Interviewer: How does a small helical binder grip a surface where greasy side chains lie among charged ones? That is the problem on this DUF2441 domain-containing protein from Phocaeicola.

The target: MNIKEKTVFHICRHKELANILKEGEIFYTDRFTLEPYHKDGKNQKEISAERARIKVDPNLPIRTKSMHICLEKDLEKWKNKLITANHKWYRIFKLSATGKVFWADSYEYDGGNYAKYWQGCDPNSEEARIEGLFQGEYQILETIEKKG

The starting binder, 64 residues long: MTRAERRRRHRRRVRQALEFQRIYVRHFLDEVRDGNLTPEEIVFQFSQLVEDTIDIPILIFFEQ

Folding the sequences together gives this model.
């Protein structure tokens, strides 16, 4: 799906990455984004999802080469998922994004239903927790929330 | 877009790509050192890093 100057949000829990993202500057996602790899099974989910992507459609965006974004309506769901009481540092950025986005239901990812995840999801769904796999250009409009 | 504006955008993209690449490579090496990755996970992350390391300068230099 193509978007132009669309208001979207990004939650960053990595101080060094967030410190690169300065208000007013234009950035490009055509490189690595966030990749949380741990022994607790997160890497195994990413590996399984990538294998499913290749089987479903290899032209779908690679999760680890995409910026993960959300719409304002999903922001509270994403805060609750990504930010627990013990997190000492985070930033929430409001972005103007221009490029390509793939909208998917992250509940399907959490449940291991990767083929269904890769079918995508209507971003207007109120039942899903929608994430966007974004590739393109973005501008940091504002830091709307921070801790640390 | 002027030629000067295009050159400035290109230099900014190259600088940004190098900043992000350095962080991702260091993070990967730290995870390996700390024993946080299985062999399968190491291969997965390393193959992603290799693709990005090869692609970043090519994409940035040739998008101008």
């Amino acid at each position: 799906m193509n978007i132009k100057e669309k208001t979207v949000f990004h939650i960053c829990r990595h101080k060094e990455l967030a410190n690169i993202l300065k208000e007013g500057e234009i950035f490009y996602t055509d490189r690595f984004t966030l990749e949380p790899y741990h022994k607790d099974g997160k890497n195994q989910k990413e590996i399984s999802a990538e294998r499913a992507r290749i089987k479903v459609d290899p032209n779908l965006p690679i999760r680890t080469k995409s910026m993960h974004i959300c719409l304002e309506k999903d922001l509270e769901k994403w805060k609750n998922k990504l930010i627990t009481a013990n997190h000492k540092w985070y930033r929430i950025f409001k972005l103007s994004a221009t490029g390509k986005v793939f909208w998917a239901d992250s509940y399907e990812y959490d449940g291991g239903n990767y083929a269904k995840y890769w079918q995508g999801c209507d971003p207007n769904s109120e039942e899903a927790r929608i994430e966007g796999l974004f590739q393109g250009e973005y501008q940091i409009l504002e830091t709307i929330e921070k801790k640390g | 877009m002027t030629r000067a504006e295009r050159r400035r955008r290109h230099r900014r993209r190259v600088r940004q790509a190098l900043e992000f690449q350095r962080i991702y490579v260091r993070h990967f090496l730290d995870e390996v050192r700390d024993g946080n990755l299985t062999p399968e996970e190491i291969v997965f992350q390393f193959s992603q890093l290799v693709e990005d390391t090869i692609d970043i300068p090519i994409l940035i230099f040739f998008e101008q």

Designer: All structures and effects here are inferred from computed models, not measured. Each variant is compared with the best design so far.

Interviewer: Do the binder edits Arg12 to Met, Leu37 to Lys and Leu49 to Ala improve binding? Arg12 and Leu37 graze the target's Ile26 and Asn43, and Leu49 rests on its Phe32.

Designer: No, predicted binding falls sharply, with no reliable pose. Alanine may leave the target's Phe32 uncovered, though any of these edits could contribute.

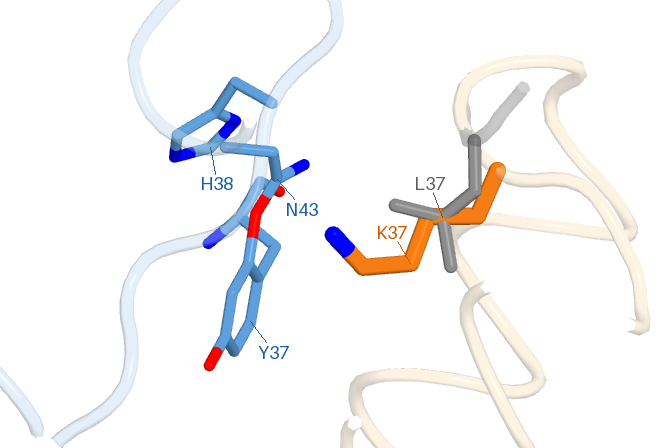
Leu37 to Lys, overlaid on the earlier pose near target Tyr37 and Asn43, with the old side chain gray, the new orange and the target blue. Each close-up shows one of several predicted models, with close polar atoms joined by dashes; only those that persist from model to model count as bonds in the text.

Interviewer: Do Phe20 to Leu and Glu51 to Leu give a firmer hold? Phe20 lies against the target's Leu17 and Ile20, and Glu51 pairs with its Lys65.

Designer: No, the predicted hold is weaker and the placement uncertain. Leucine offers less surface than phenylalanine and cannot form a salt bridge, so either loss might matter.

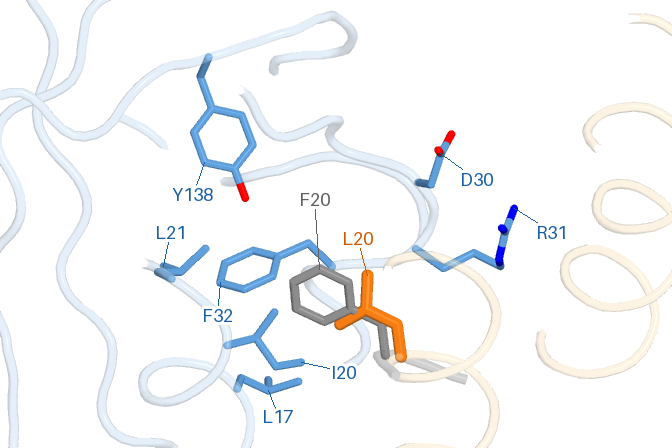
Phe20 to Leu near target Leu17, Ile20 and Phe32.

Interviewer: Would skipping Arg12 to Gly, Arg13 to Glu and Glu40 to Gln mean missing a better binder? Arg12 brushes the target's Ile26, Arg13 meets its Tyr28 and Asp30, and Glu40 its Ile47 and Arg51.

Designer: No, modelled binding declines steeply, without a dependable pose. The edits remove the charges needed for salt bridges to Asp30 and Arg51, and glycine may loosen the first helix.

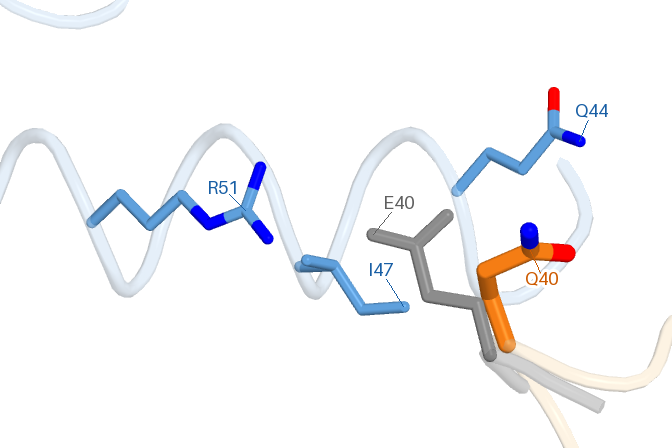
Glu40 to Gln near target Ile47 and Arg51.

Interviewer: What about Gly35 to Trp and Gln45 to Asp? The loop glycine has no steady partner, while Gln45 leans on the target's Tyr37.

Designer: They badly impair predicted binding, and the pose is unresolved. Tryptophan might strain the loop, and short, charged aspartate may suit an aromatic neighbour poorly.

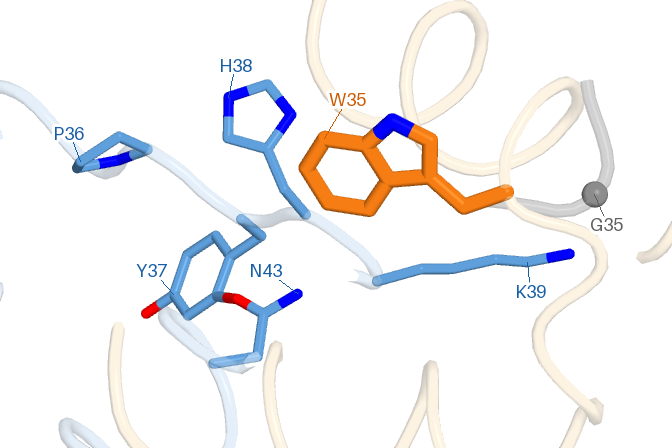
Gly35 to Trp, overlaid on the earlier pose near target Pro36, Tyr37 and Lys39.

Interviewer: Does binding rise with Glu19 to Ala, Tyr24 to Gly and Phe44 to Leu? Glu19 touches the target's Ile20, Tyr24 its Leu17, Phe32 and Thr33, and Phe44 its Glu46, Ile47 and Glu50.

Designer: No, it is predicted to drop, leaving no trustworthy pose. I suspect the loss of aromatic packing from both helices.

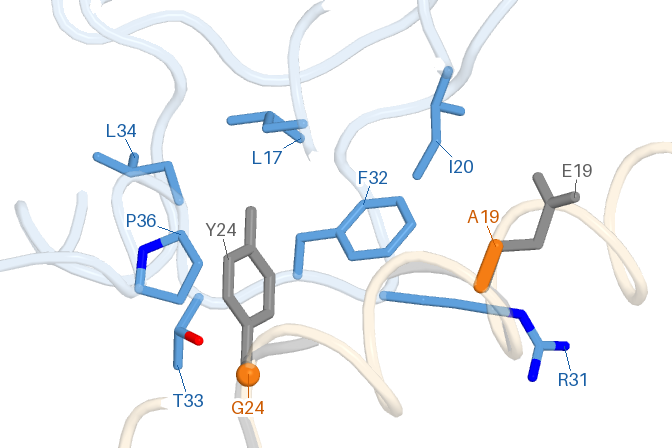
Tyr24 to Gly and Glu19 to Ala near target Leu17, Ile20 and Thr33.

Interviewer: Is the target held more firmly with Arg12 to Leu and Ile23 to Ala? Arg12 skims its Ile26, and Ile23 sits against its Glu16, Leu17 and Ile20.

Designer: No, about as firmly in the model. Ala23 only grazes those partners, and Leu12 brushes the target's Glu25 and Tyr28. New contacts, including a salt bridge from binder Arg15 to that Glu25, may compensate.

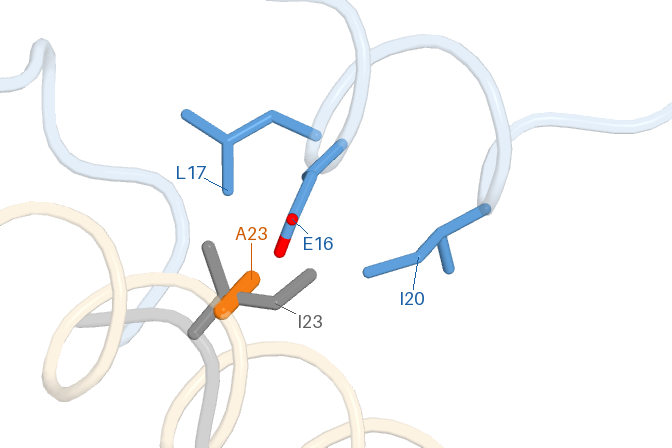
Ile23 to Ala near target Glu16, Leu17 and Ile20.

Interviewer: Would I miss an improvement by dropping Arg9 to Tyr, Phe20 to Tyr and Leu37 to Tyr? Arg9 bonds with the target's Tyr28 and Glu137, Phe20 covers its Leu17 and Ile20, and Leu37 grazes its Asn43.

Designer: No, predicted binding is far worse, with no convincing placement. A hydroxyl at position 20 may be costly among greasy neighbours, but its effect isn't isolated.

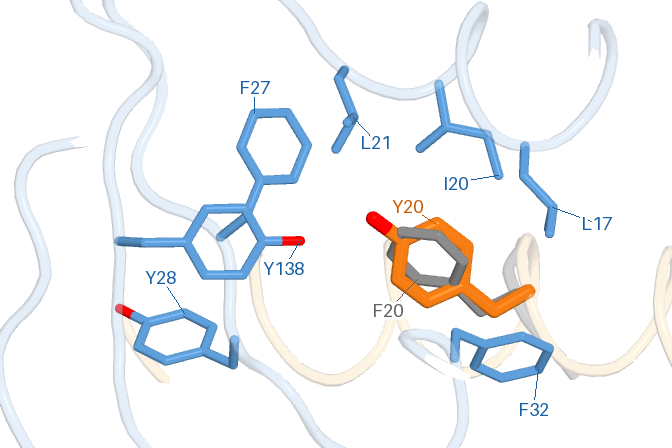
Phe20 to Tyr near target Leu17, Ile20 and Leu21.

Interviewer: And Arg9 to Leu with Phe44 to Tyr? Arg9 has those polar links, and Phe44 spans the target's Glu46, Ile47 and Glu50.

Designer: They impair modelled binding. Leu9 rests on the target's Tyr28 without the hydrogen bond or salt bridge, and Tyr44 retains only Ile47. The reduced packing may be the cost, though the edits can't be separated.

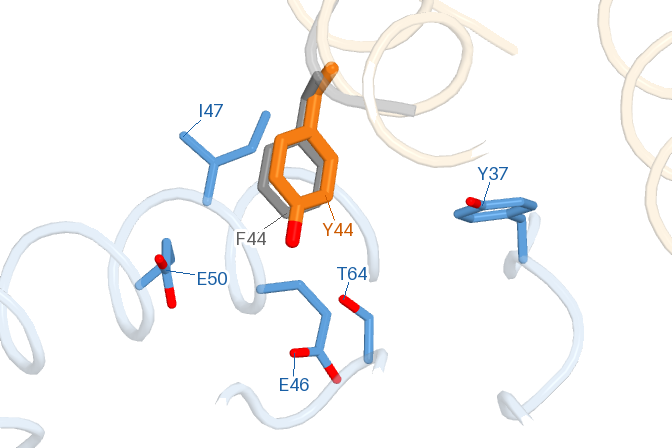
Phe44 to Tyr near target Glu46, Ile47 and Glu50.

Interviewer: Do Gln16 to Ala and Glu41 to Lys help? Gln16 hydrogen-bonds to the backbone of the target's Ile26 and touches its Phe27, while Glu41 contacts its Asn43.

Designer: No, predicted binding drops heavily, and no pose is credible. Alanine cannot make that side-chain hydrogen bond, and the charge reversal may add to the damage.

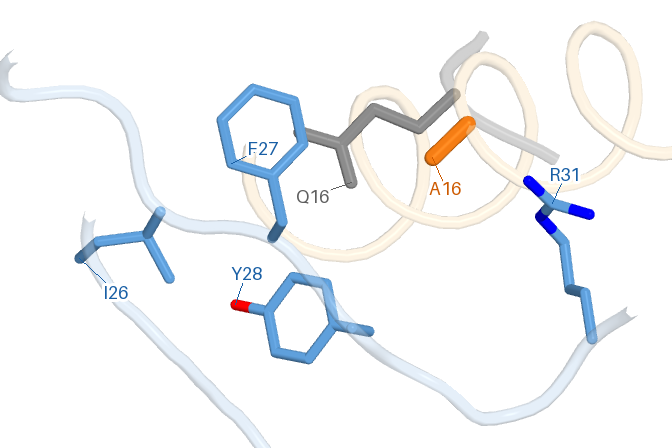
Gln16 to Ala, overlaid on the earlier pose near target Ile26, Phe27 and Tyr28.

Interviewer: Is the grip firmer with Ala17 to Asn, Leu37 to Met and Glu40 to Ile? Ala17 and Leu37 lightly touch the target's Arg31 and Asn43, and Glu40 meets its Ile47 and Arg51.

Designer: No, it is expected to be weaker. Asn17 reaches the target's Asp30 and Met37 its Tyr37, but Ile40 only skims Ile47. Losing the salt bridge to Arg51 plausibly outweighs the gains.

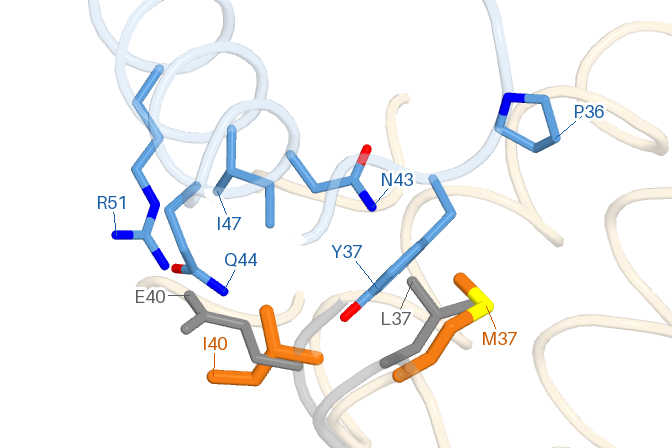
Glu40 to Ile and Leu37 to Met near target Tyr37, Ile47 and Arg51.

Interviewer: Would passing over His27 to Tyr and Glu51 to Asp cost me a better binder? His27 brushes the target's Glu35, and Glu51 pairs with its Lys65.

Designer: Yes, this variant is predicted to bind better and becomes the best design so far. Tyr27 lies against the target's His14 and hydrogen-bonds to its Glu16, while Asp51 only grazes its Arg31 and Lys65. Tyrosine's longer reach is a plausible, unproven explanation.

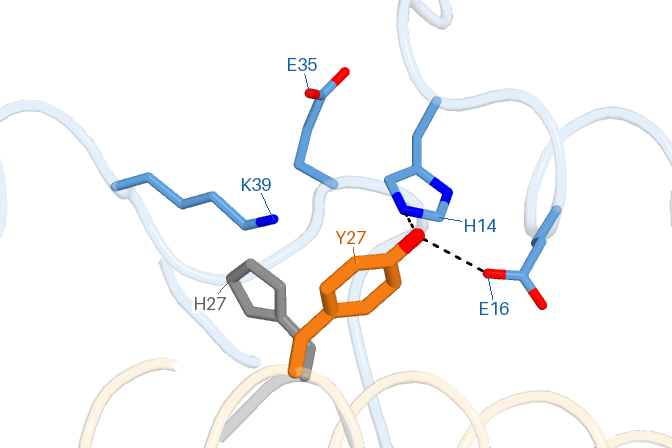
His27 to Tyr near target His14, Glu16 and Glu35.

Interviewer: What about Arg13 to Phe and Ile23 to His? Arg13 touches the target's Tyr28 and pairs with its Asp30, and Ile23 contacts its Glu16, Leu17 and Ile20.

Designer: They greatly impair predicted binding, leaving the pose uncertain. Phenylalanine cannot keep the salt bridge, and polar, bulky histidine may fit badly where alanine was tolerated.

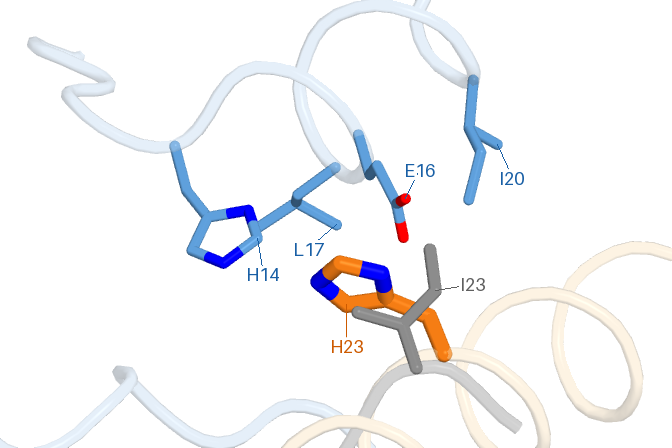
Ile23 to His near target Glu16, Leu17 and Ile20.

Interviewer: Does binding improve with Tyr24 to Phe, Gln45 to Phe and Gln48 to Asn? Tyr24 touches the target's Leu17 and its Phe32 to Pro36 loop, hydrogen-bonding to the Thr33 backbone. Gln45 meets its Tyr37 and Asn43, and Gln48 bonds to its Thr64.

Designer: Yes, predicted binding rises, and all three carry forward. Phe24 lies along the target's Thr33 to Pro36, Phe45 meets its Pro36 and Asn43, and Asn48 keeps the Thr64 bond while touching Lys65. Ring packing on the loop may more than repay the lost hydroxyl.

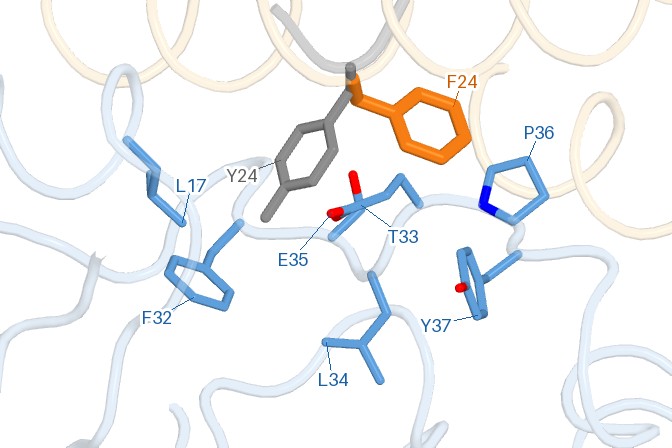
Tyr24 to Phe near target Thr33, Leu34, Glu35 and Pro36.

Interviewer: Do Val25 to Ala and Pro57 to Ile tighten the hold? Val25 has no steady partner, and Pro57's backbone hydrogen-bonds to the target's Arg31.

Designer: Yes, the modelled hold is firmer, so both stay. Neither new residue steadily touches the target. Binder Arg12 gains a hydrogen bond to the target's Tyr28 while Arg9 loses its polar links. The contacts don't explain the gain, but both edits might stabilise their helices.

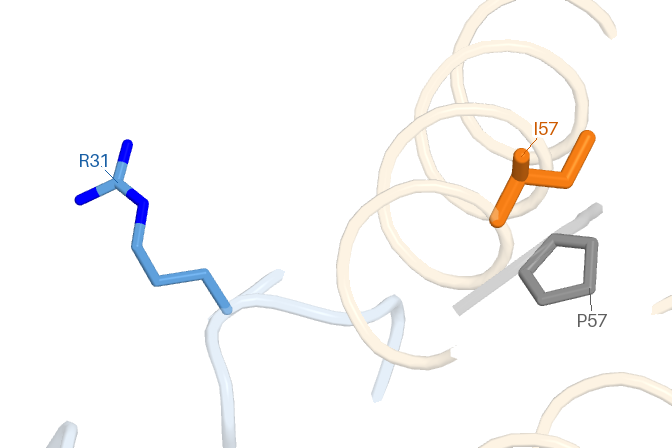
Pro57 to Ile near target Arg31.

Interviewer: Would leaving out Arg8 to Ala, Glu19 to Ala and Gln21 to His forfeit a better binder? Only Glu19 has a steady contact, with the target's Ile20.

Designer: No, predicted binding is about the same, so they aren't kept. Ala19 just brushes Ile20, and the others still lack partners, suggesting peripheral positions.

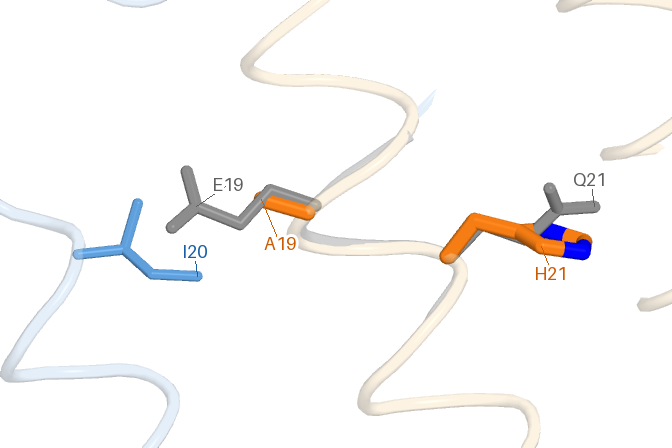
Glu19 to Ala and Gln21 to His, with target Ile20.

Interviewer: And Glu19 to Ala with Asp30 to Glu? Glu19 rests on the target's Ile20, and the binder's Asp30 has no regular partner.

Designer: Little predicted effect, and the best design so far stands. Ala19 again grazes Ile20, and Glu30 finds no partner. Glu19's contact appears dispensable.

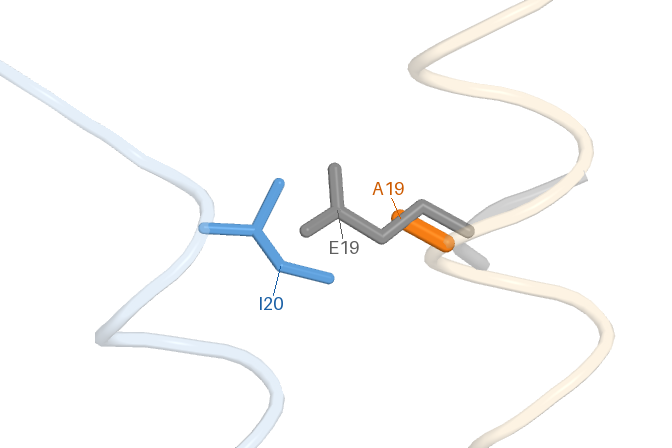
Glu19 to Ala near target Ile20.

Interviewer: Which design comes out best overall?

Designer: The one carrying Phe24, Ala25, Tyr27, Phe45, Asn48, Asp51 and Ile57. Its interface is confidently modelled, and it is predicted to bind far better than the start.

Its sequence: MTRAERRRRHRRRVRQALEFQRIFARYFLDEVRDGNLTPEEIVFFFSNLVDDTIDIIILIFFEQ

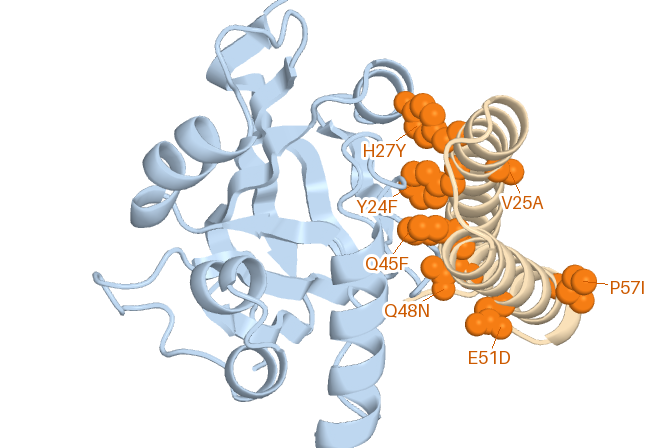
The final complex, target pale blue and binder pale orange, with changed side chains as orange spheres.

Interviewer: So what does this target want?

Designer: The predictions favor aromatic packing flanked by matched polar groups, though the edits came in groups, so individual roles are inferred. Binder Phe20 covers the target's Leu17 and Ile20, and Phe44 its Ile47. Phe24, Tyr27 and Phe45 line its Thr33 to Tyr37 stretch, while Ile56 and Leu59 cover its Phe32.

For polar partners, they favor binder Arg13 opposite the target's Asp30, Glu40 opposite its Arg51 and Asp52 opposite its Lys65, with the amides of Gln16 and Asn48 bonding to its strand backbone and Thr64. Positions 8, 19, 21 and 30 look tolerant. Avoid proline at 57, shrinking or hydroxylating the rings at 20 and 44, stripping the ring from 24, and removing the charge at 13 or 40.